A nanobody against an actinomycete DUF4442 domain-containing protein

Target sequence: MAATVPMAATLSIEFLETTAEHAVARLPDRPAYHNHVGGPHAGAMFTLAETASGAVVLAAFADRLSQAVPLAVRAEIGYRKLAMGPVTATARLGRPAADVIAELDRGERPEFPVTVAIRREDGAVTGEMSIVWTLRPNG

Starting nanobody: EVKLVESGGGLVQPGGSLRLSCAASGSISSMSYVGWYRQTPGKQRDLVADIPGERYPFYGDSVKGRFTISRDNTKNTVYLQMNSLKPEDTAVYYCYGDLGIFNEYWGQGTQVTVSS

In silico complex, binder last:
Amino acid sequence: MAATVPMAATLSIEFLETTAEHAVARLPDRPAYHNHVGGPHAGAMFTLAETASGAVVLAAFADRLSQAVPLAVRAEIGYRKLAMGPVTATARLGRPAADVIAELDRGERPEFPVTVAIRREDGAVTGEMSIVWTLRPNG
Amino acid sequence: EVKLVESGGGLVQPGGSLRLSCAASGSISSMSYVGWYRQTPGKQRDLVADIPGERYPFYGDSVKGRFTISRDNTKNTVYLQMNSLKPEDTAVYYCYGDLGIFNEYWGQGTQVTVSS
């Protein structure tokens, strides 16, 4: 939820759809987020993609959040096409949630990828992220 | 070099179905995205569907639940099954392949007309 991620609120990121399998978030088109050519700054696109990835992680592991903290470990992003106007990120888990939960329940610190596509209004992919998350047990 | 050739377009009544095919002259397994765009006169091309892998297709909002994209890497062919067609689906449909920033491939287009 946007209220639990202050940076998402600062960028006015809209959460359009969140399920255990995918999340969709939108970065509005605002001059404050623009780069030198009038499109969204690469850092704002990174934040959008990371935020969408966090949303699917929170949804997929909701029943374990009292027991473990989701943390981003590392990310890779590629910028494929010029982004203009508002952009939308779709994030998906790259491993079955049940396998990750099984590892956590055995006392392990699982890692799992999330993939994110960033698309402009005509549907073209402008960026892609691969980001690895972990679930750190509380104690 | 990859060439994309669409087929399967035509005239259909509202509520009907069509299946579009896009045959590629080269391997589509190396493409990051393959799929379909459509264009009505006076408007820009908009994504209908694309598929970066067989497990995670993406659909434009206006076609979700009615259209299904698939790819057959052994036949270098992309398919678009179009069900519950509406007059608003009338457009030229273009096959599209994306290898990167400067490596886009487009087909010639096939007309789909949905008319009562």

The starting design sat against a strongly charged patch of target strands and loops. From CDR1, Ser32 hydrogen-bonded to target Arg80, and Tyr33 lay against target Val125 and Glu128, hydrogen-bonding to the latter. From CDR2, Asp50 formed a salt bridge with target Arg119, Phe58 rested on that same arginine, and Tyr56 rested on target Arg92. From CDR3, Asp98 paired with target Arg80 and Lys81, and Tyr96 and Glu104 also engaged Lys81. Framework Leu47 made a backbone-to-backbone hydrogen bond with target Asp122 and leaned on the adjacent Gly123.

All structures and binding effects described here were computed, and none was measured. Residues are numbered sequentially along each chain, not by an antibody scheme. Every mutation is in the nanobody, and each candidate was built from and compared with the baseline, the best design up to that point.

The first candidate carried S32F, Y33T, Y56W and I101E. Ser32 and Tyr33 had supplied hydrogen bonds to target Arg80 and Glu128, Tyr56 had covered target Arg92, and Ile101 had grazed target Tyr79 and Arg80. The predicted effect was negative, and the starting design stayed the baseline. No reliable pose emerged. Phenylalanine cannot replace a hydroxyl and threonine lacks tyrosine's reach, so lost CDR1 bonds may have contributed.

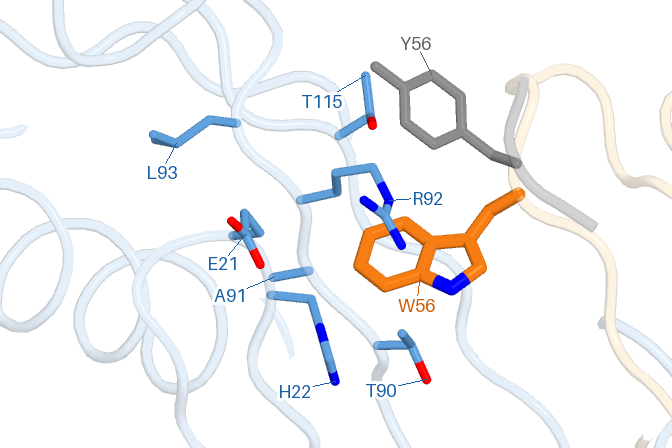
Y56W near target Thr90, Arg92 and Thr115, with the old side chain gray, the new one orange and target residues blue. In every panel, a dashed line is a polar contact in that particular model; some don't hold up in repeat predictions, and the text doesn't count them.

Next came S32D, V34I, D98E and I101P. Ser32 had bonded to target Arg80 and Asp98 to both Arg80 and Lys81, while Ile101 made only glancing contact and Val34 had no steady partner. This set was expected to enhance affinity and became the baseline. Asp32 lay against target Arg80 and formed a salt bridge with it. Glu98 paired with that arginine too, though not with Lys81, and the backbone of nanobody Gly100 gained a hydrogen bond to it. Pro101 only brushed Arg80, and Ile34 stayed out of contact. More negative charge around the arginine was a plausible cause, although no mutation was isolated.

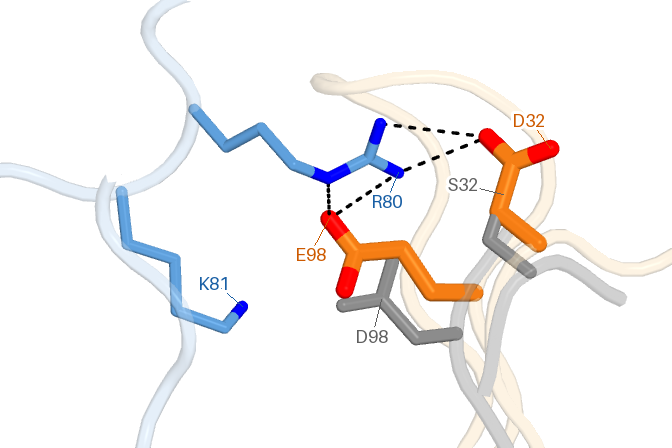
D98E and S32D with target Arg80 and Lys81.

Y33M, Y56Q, Y96Q and E98W replaced the tyrosines that met target Glu128, Arg92 and Lys81, along with the glutamate paired with target Arg80. The candidate scored far below the baseline and could not be placed with confidence. Methionine has no hydroxyl and tryptophan no charge, so the set probably gave up too much polar anchoring.

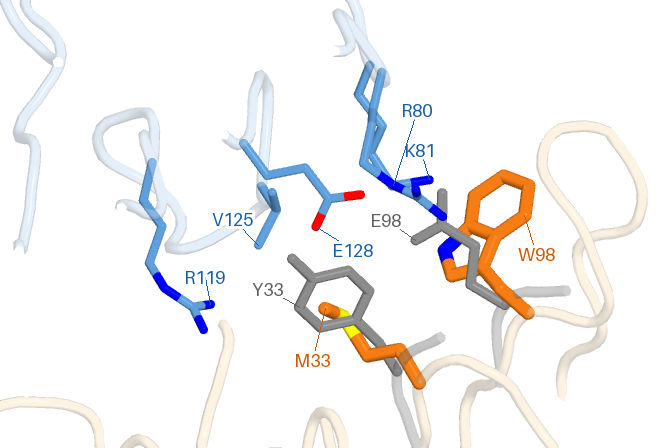
Y33M and E98W overlaid on the baseline pose, with target Arg80, Lys81, Val125 and Glu128.

D32S, E98D and P101I restored starting residues at positions facing target Arg80, and R55S removed an arginine that had skimmed target Thr115. The combination was expected to reduce affinity sharply, and its pose was uncertain. Losing the charge at 32 may have mattered, but the starting design had found a pose with those same restored residues. The contacts did not explain so large a drop.

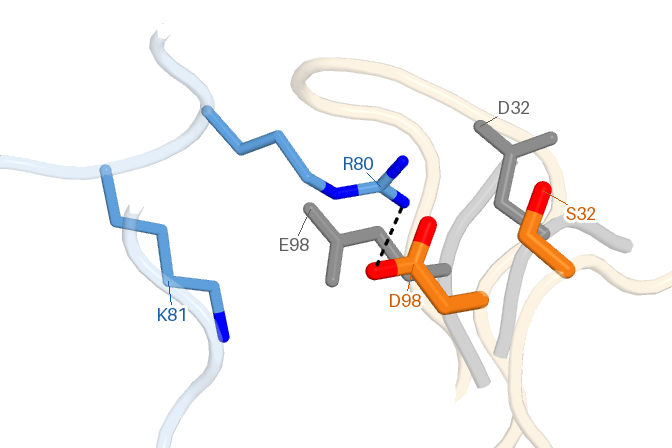
E98D and D32S beside target Arg80 and Lys81.

Another candidate combined Y33M with D50F, P52I and F58S. Tyr33 had bonded to target Glu128, and the others surrounded target Arg119, Asp50 by a salt bridge, Phe58 by packing and Pro52 only faintly. The modelled interface deteriorated severely, leaving no dependable pose. Removing that arginine's counter-charge and its original aromatic neighbor together was a likely cause, with the loss of Tyr33 a possible addition.

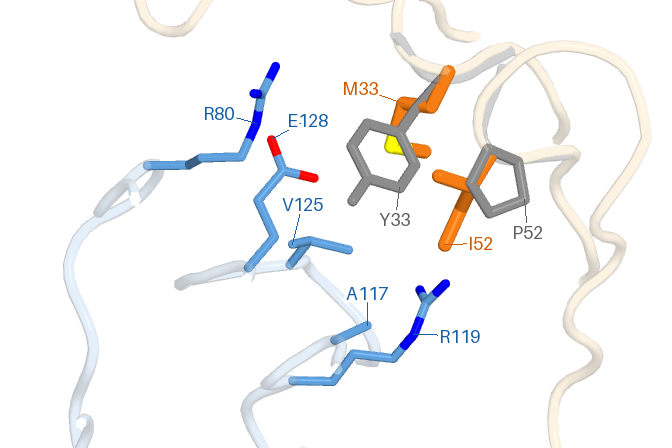
Y33M and P52I overlaid on the baseline pose, with target Arg119, Val125 and Glu128.

D50E, P52T, Y56L and F58Y altered the same group around target Arg119, plus the tyrosine on target Arg92. The predicted effect was strongly negative, and the nanobody found no convincing placement. Glutamate kept the charge at 50 and tyrosine kept the ring at 58, so this region may depend on exact side-chain length and shape, though the mutations at 52 and 56 could also have been responsible.

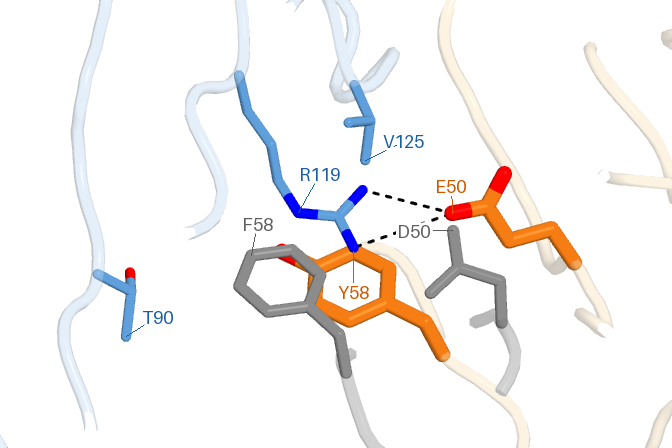
D50E and F58Y with target Thr90, Arg119 and Val125.

The next set was E54D, Y56V and E104D. Glu54 had no steady partner, Tyr56 lay on target Arg92, and Glu104 paired with target Lys81. The modelled interface improved, and this became the baseline. Val56 still rested on Arg92, Asp104 kept the salt bridge, and Asp54 remained free, while nanobody Tyr96 lost its hydrogen bond to Lys81. An aromatic ring at 56 was evidently dispensable. Shorter side chains may have fitted more easily, but no new contact accounted for the gain.

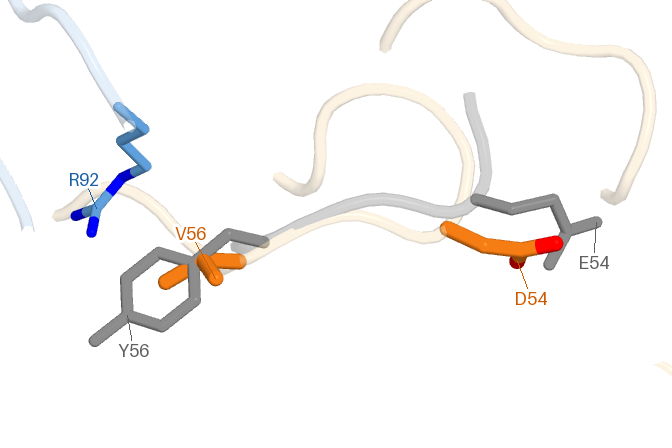
Y56V and E54D, shown with target Arg92.

D32S, D50H, V56I and G100Y changed the aspartates paired with target Arg80 and Arg119, the valine on target Arg92, and the glycine whose backbone bonded to Arg80. These mutations were expected to hurt badly, and no trustworthy pose resulted. Both arginines lost an acidic partner, and a tyrosine at 100 may also have crowded the loop.

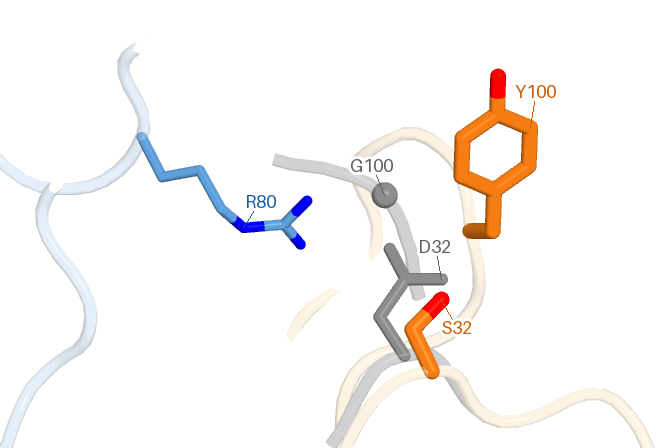
G100Y and D32S overlaid on the baseline pose, next to target Arg80.

D32G, Y96R and D104S followed. Asp32 had paired with target Arg80 and Asp104 with target Lys81, which Tyr96 now only grazed. This candidate scored well below the baseline by a wide margin, with its placement unresolved. Removing acids while adding an arginine probably worked against such a positively charged patch.

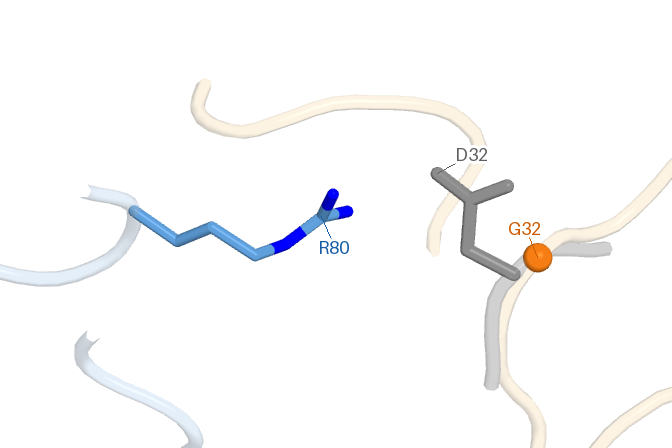
D32G overlaid on the baseline pose, beside target Arg80.

D32E, Y33I, F58Q and E98W involved residues spread across the interface. Asp32 and Tyr33 had met target Arg80, Tyr33 also reached target Val125 and Glu128, Phe58 lay on target Arg119, and Glu98 by now bridged both Arg80 and Lys81. The set was expected to reduce affinity, and the nanobody took a different pose. Ile33 lay on target Arg119, and Trp98 rested on target Val116 and Ala117 and hydrogen-bonded to Glu128. Glu32 only brushed target Arg92 and Thr115, and Gln58 the region around Arg119. These new contacts apparently did not make up for the lost salt bridges.

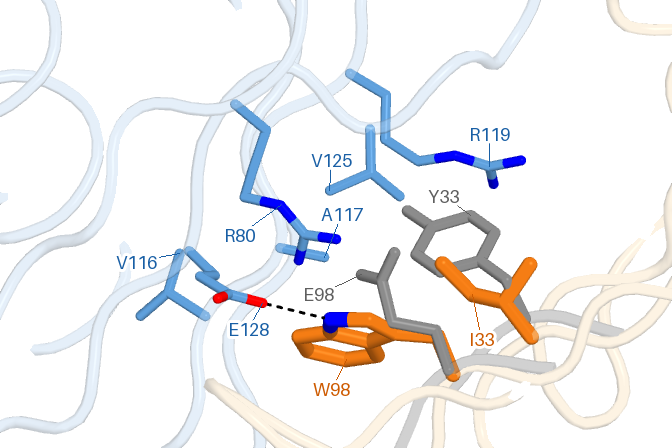
Y33I and E98W, with the baseline nanobody laid onto the candidate's pose near target Arg80, Val116, Ala117, Arg119 and Glu128.

In D32Q, F58Q, E98Y and P101L, the outgoing residues were the acids paired with target Arg80, the ring on target Arg119, and a proline lightly touching target Arg80 and Lys81. Predicted binding fell steeply, and no pose could be trusted. Glutamine and tyrosine can hydrogen-bond, but neither offsets an arginine's charge, which may explain part of the loss.

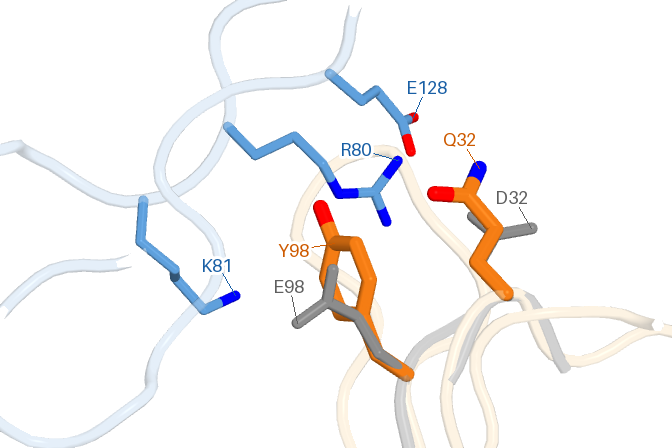
D32Q and E98Y overlaid on the baseline pose, with target Arg80, Lys81 and Glu128.

M31F was tried alone, at a CDR1 position with no lasting target contact. The predicted effect was essentially neutral, and the baseline was kept. Phe31 found no steady partner either, consistent with a side chain outside the interface.

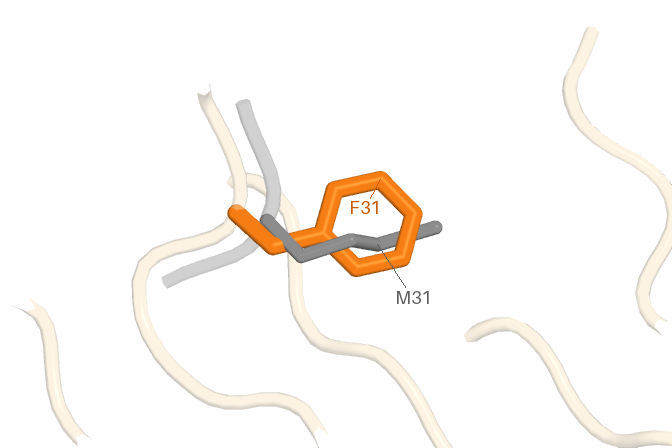
M31F, with no target residue close enough to be drawn.

F58T, Y96W, G100S and P101V came next. Phe58 had rested on target Arg119, the Gly100 backbone had bonded to target Arg80, and Tyr96 and Pro101 had been in light contact with target Lys81, the proline also with Arg80. The modelled interface deteriorated greatly. Thr58 nevertheless lay against Arg119 and hydrogen-bonded to it, and Val101 rested on Arg80. Ser100 lost the backbone bond, and Trp96 had no steady contact. Losing the ring at 58 or disturbing CDR3 may have outweighed the new contacts, but the cause was unclear.

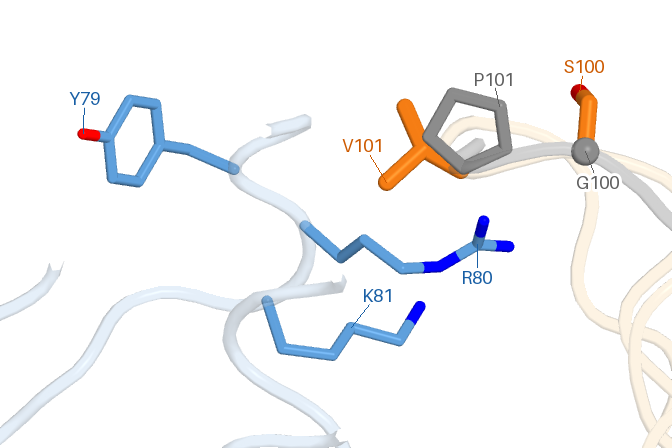
P101V and G100S with target Tyr79, Arg80 and Lys81.

D32G, F58M, Y96F and G100E replaced the aspartate and glycine bonded to target Arg80, the phenylalanine on target Arg119, and the tyrosine near target Lys81. A large reduction in affinity was expected, and the pose was indeterminate. An acid at 100 apparently did not compensate for losses that included the charge at 32 and the ring at 58.

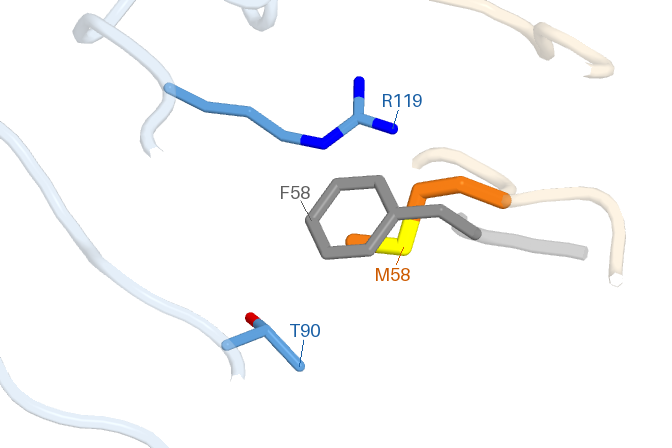
F58M near target Thr90 and Arg119.

G100S was then made by itself, changing the residue whose backbone bonded to target Arg80. It scored about level with the baseline and was not carried forward. Ser100 only grazed the arginine, so that hydrogen bond appeared to be worth little. This mutation alone could not explain the earlier drop with F58T, Y96W and P101V.

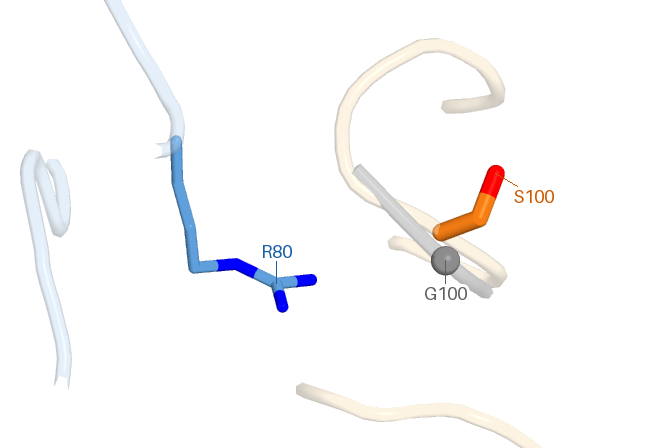
G100S beside target Arg80.

P52N replaced a CDR2 proline that had no steady target contact in this baseline. The predicted effect was positive, and the candidate became the baseline. Asn52 made no steady contact either, so the contacts offered no explanation. Freeing the backbone from proline's ring may have let CDR2 settle more comfortably.

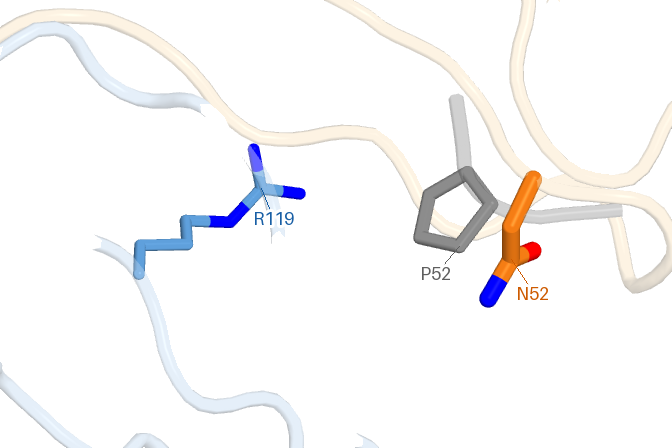
P52N, shown with target Arg119.

M31F, R55G, P57I and L99K were applied together. Pro57 had skimmed target Arg92, and the others had no lasting partners. This set was expected to help and was adopted as the baseline. Ile57 still only skimmed Arg92, and Phe31, Gly55 and Lys99 stayed out of steady contact. The unchanged nanobody Pro101, however, now lay against target Arg80 and made a backbone hydrogen bond to target Lys81. The benefit was probably indirect, through loop shape. M31F had been neutral alone, and no individual mutation could be credited.

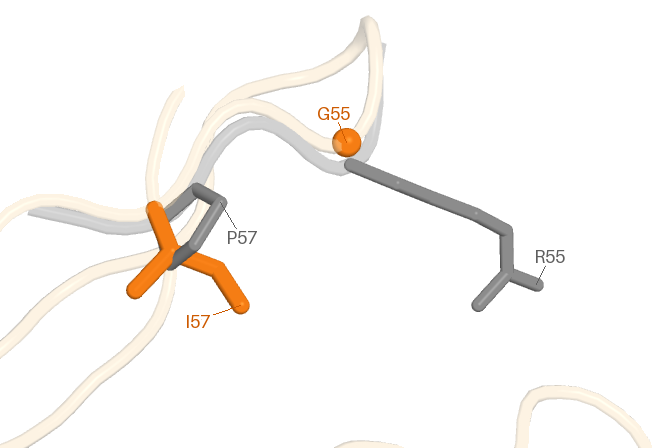
P57I and R55G, with no target residue near enough to be drawn.

D32G on its own removed the side chain that lay against target Arg80 and paired with its charge. The candidate scored below the baseline and was set aside. Gly32 kept only a faint contact with the arginine. With nothing else changed, this was the most direct evidence that Asp32 contributed to predicted binding, most likely through its salt bridge and packing.

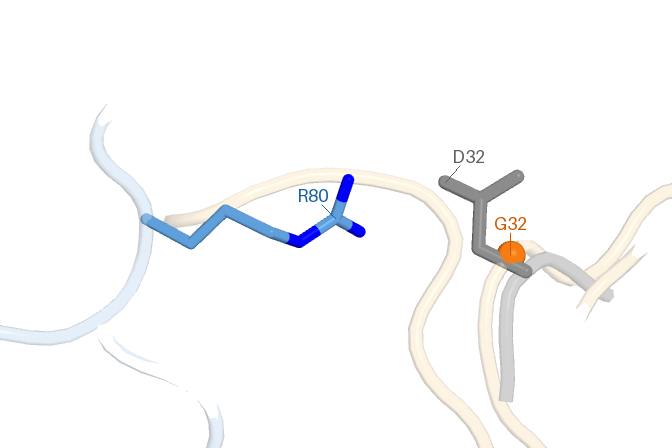
D32G next to target Arg80.

The best design overall was the baseline that carried M31F, S32D, V34I, P52N, E54D, R55G, Y56V, P57I, D98E, L99K, I101P and E104D. Its predicted binding was far better than that of the start, and its modelled interface was moderately confident.

Final nanobody: EVKLVESGGGLVQPGGSLRLSCAASGSISSFDYIGWYRQTPGKQRDLVADINGDGVIFYGDSVKGRFTISRDNTKNTVYLQMNSLKPEDTAVYYCYGEKGPFNDYWGQGTQVTVSS

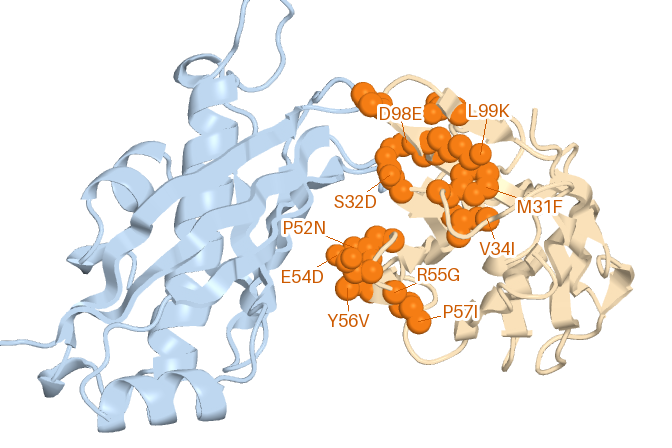
The final complex, with the target pale blue, the nanobody pale orange and side chains that differ from the start as orange spheres.

For this target, the predictions favored acidic side chains facing its basic residues: Asp32 at target Arg80, Glu98 at Arg80 and Lys81, Asp104 at Lys81, and Asp50 at Arg119. Around those salt bridges they favored Tyr33, whose ring met target Val125 and whose hydroxyl reached Glu128, Phe58 on target Arg119, and a compact valine at 56 on target Arg92. Pro101 added packing and a backbone bond at the target's Arg80–Lys81 loop, and Leu47 held its backbone bond to target Asp122. Outside the direct contacts, asparagine was preferred to proline at 52, while phenylalanine at 31 and serine at 100 were tolerated.

The predictions argued against removing the acids, putting bulky aromatics at 98, or replacing Tyr33, Asp50 or Phe58, even with similar residues. Among these positions only Asp32 was tested alone, so the other warnings rest on groups of mutations. The favored binder kept its acidic and aromatic anchors and varied the loop residues around them.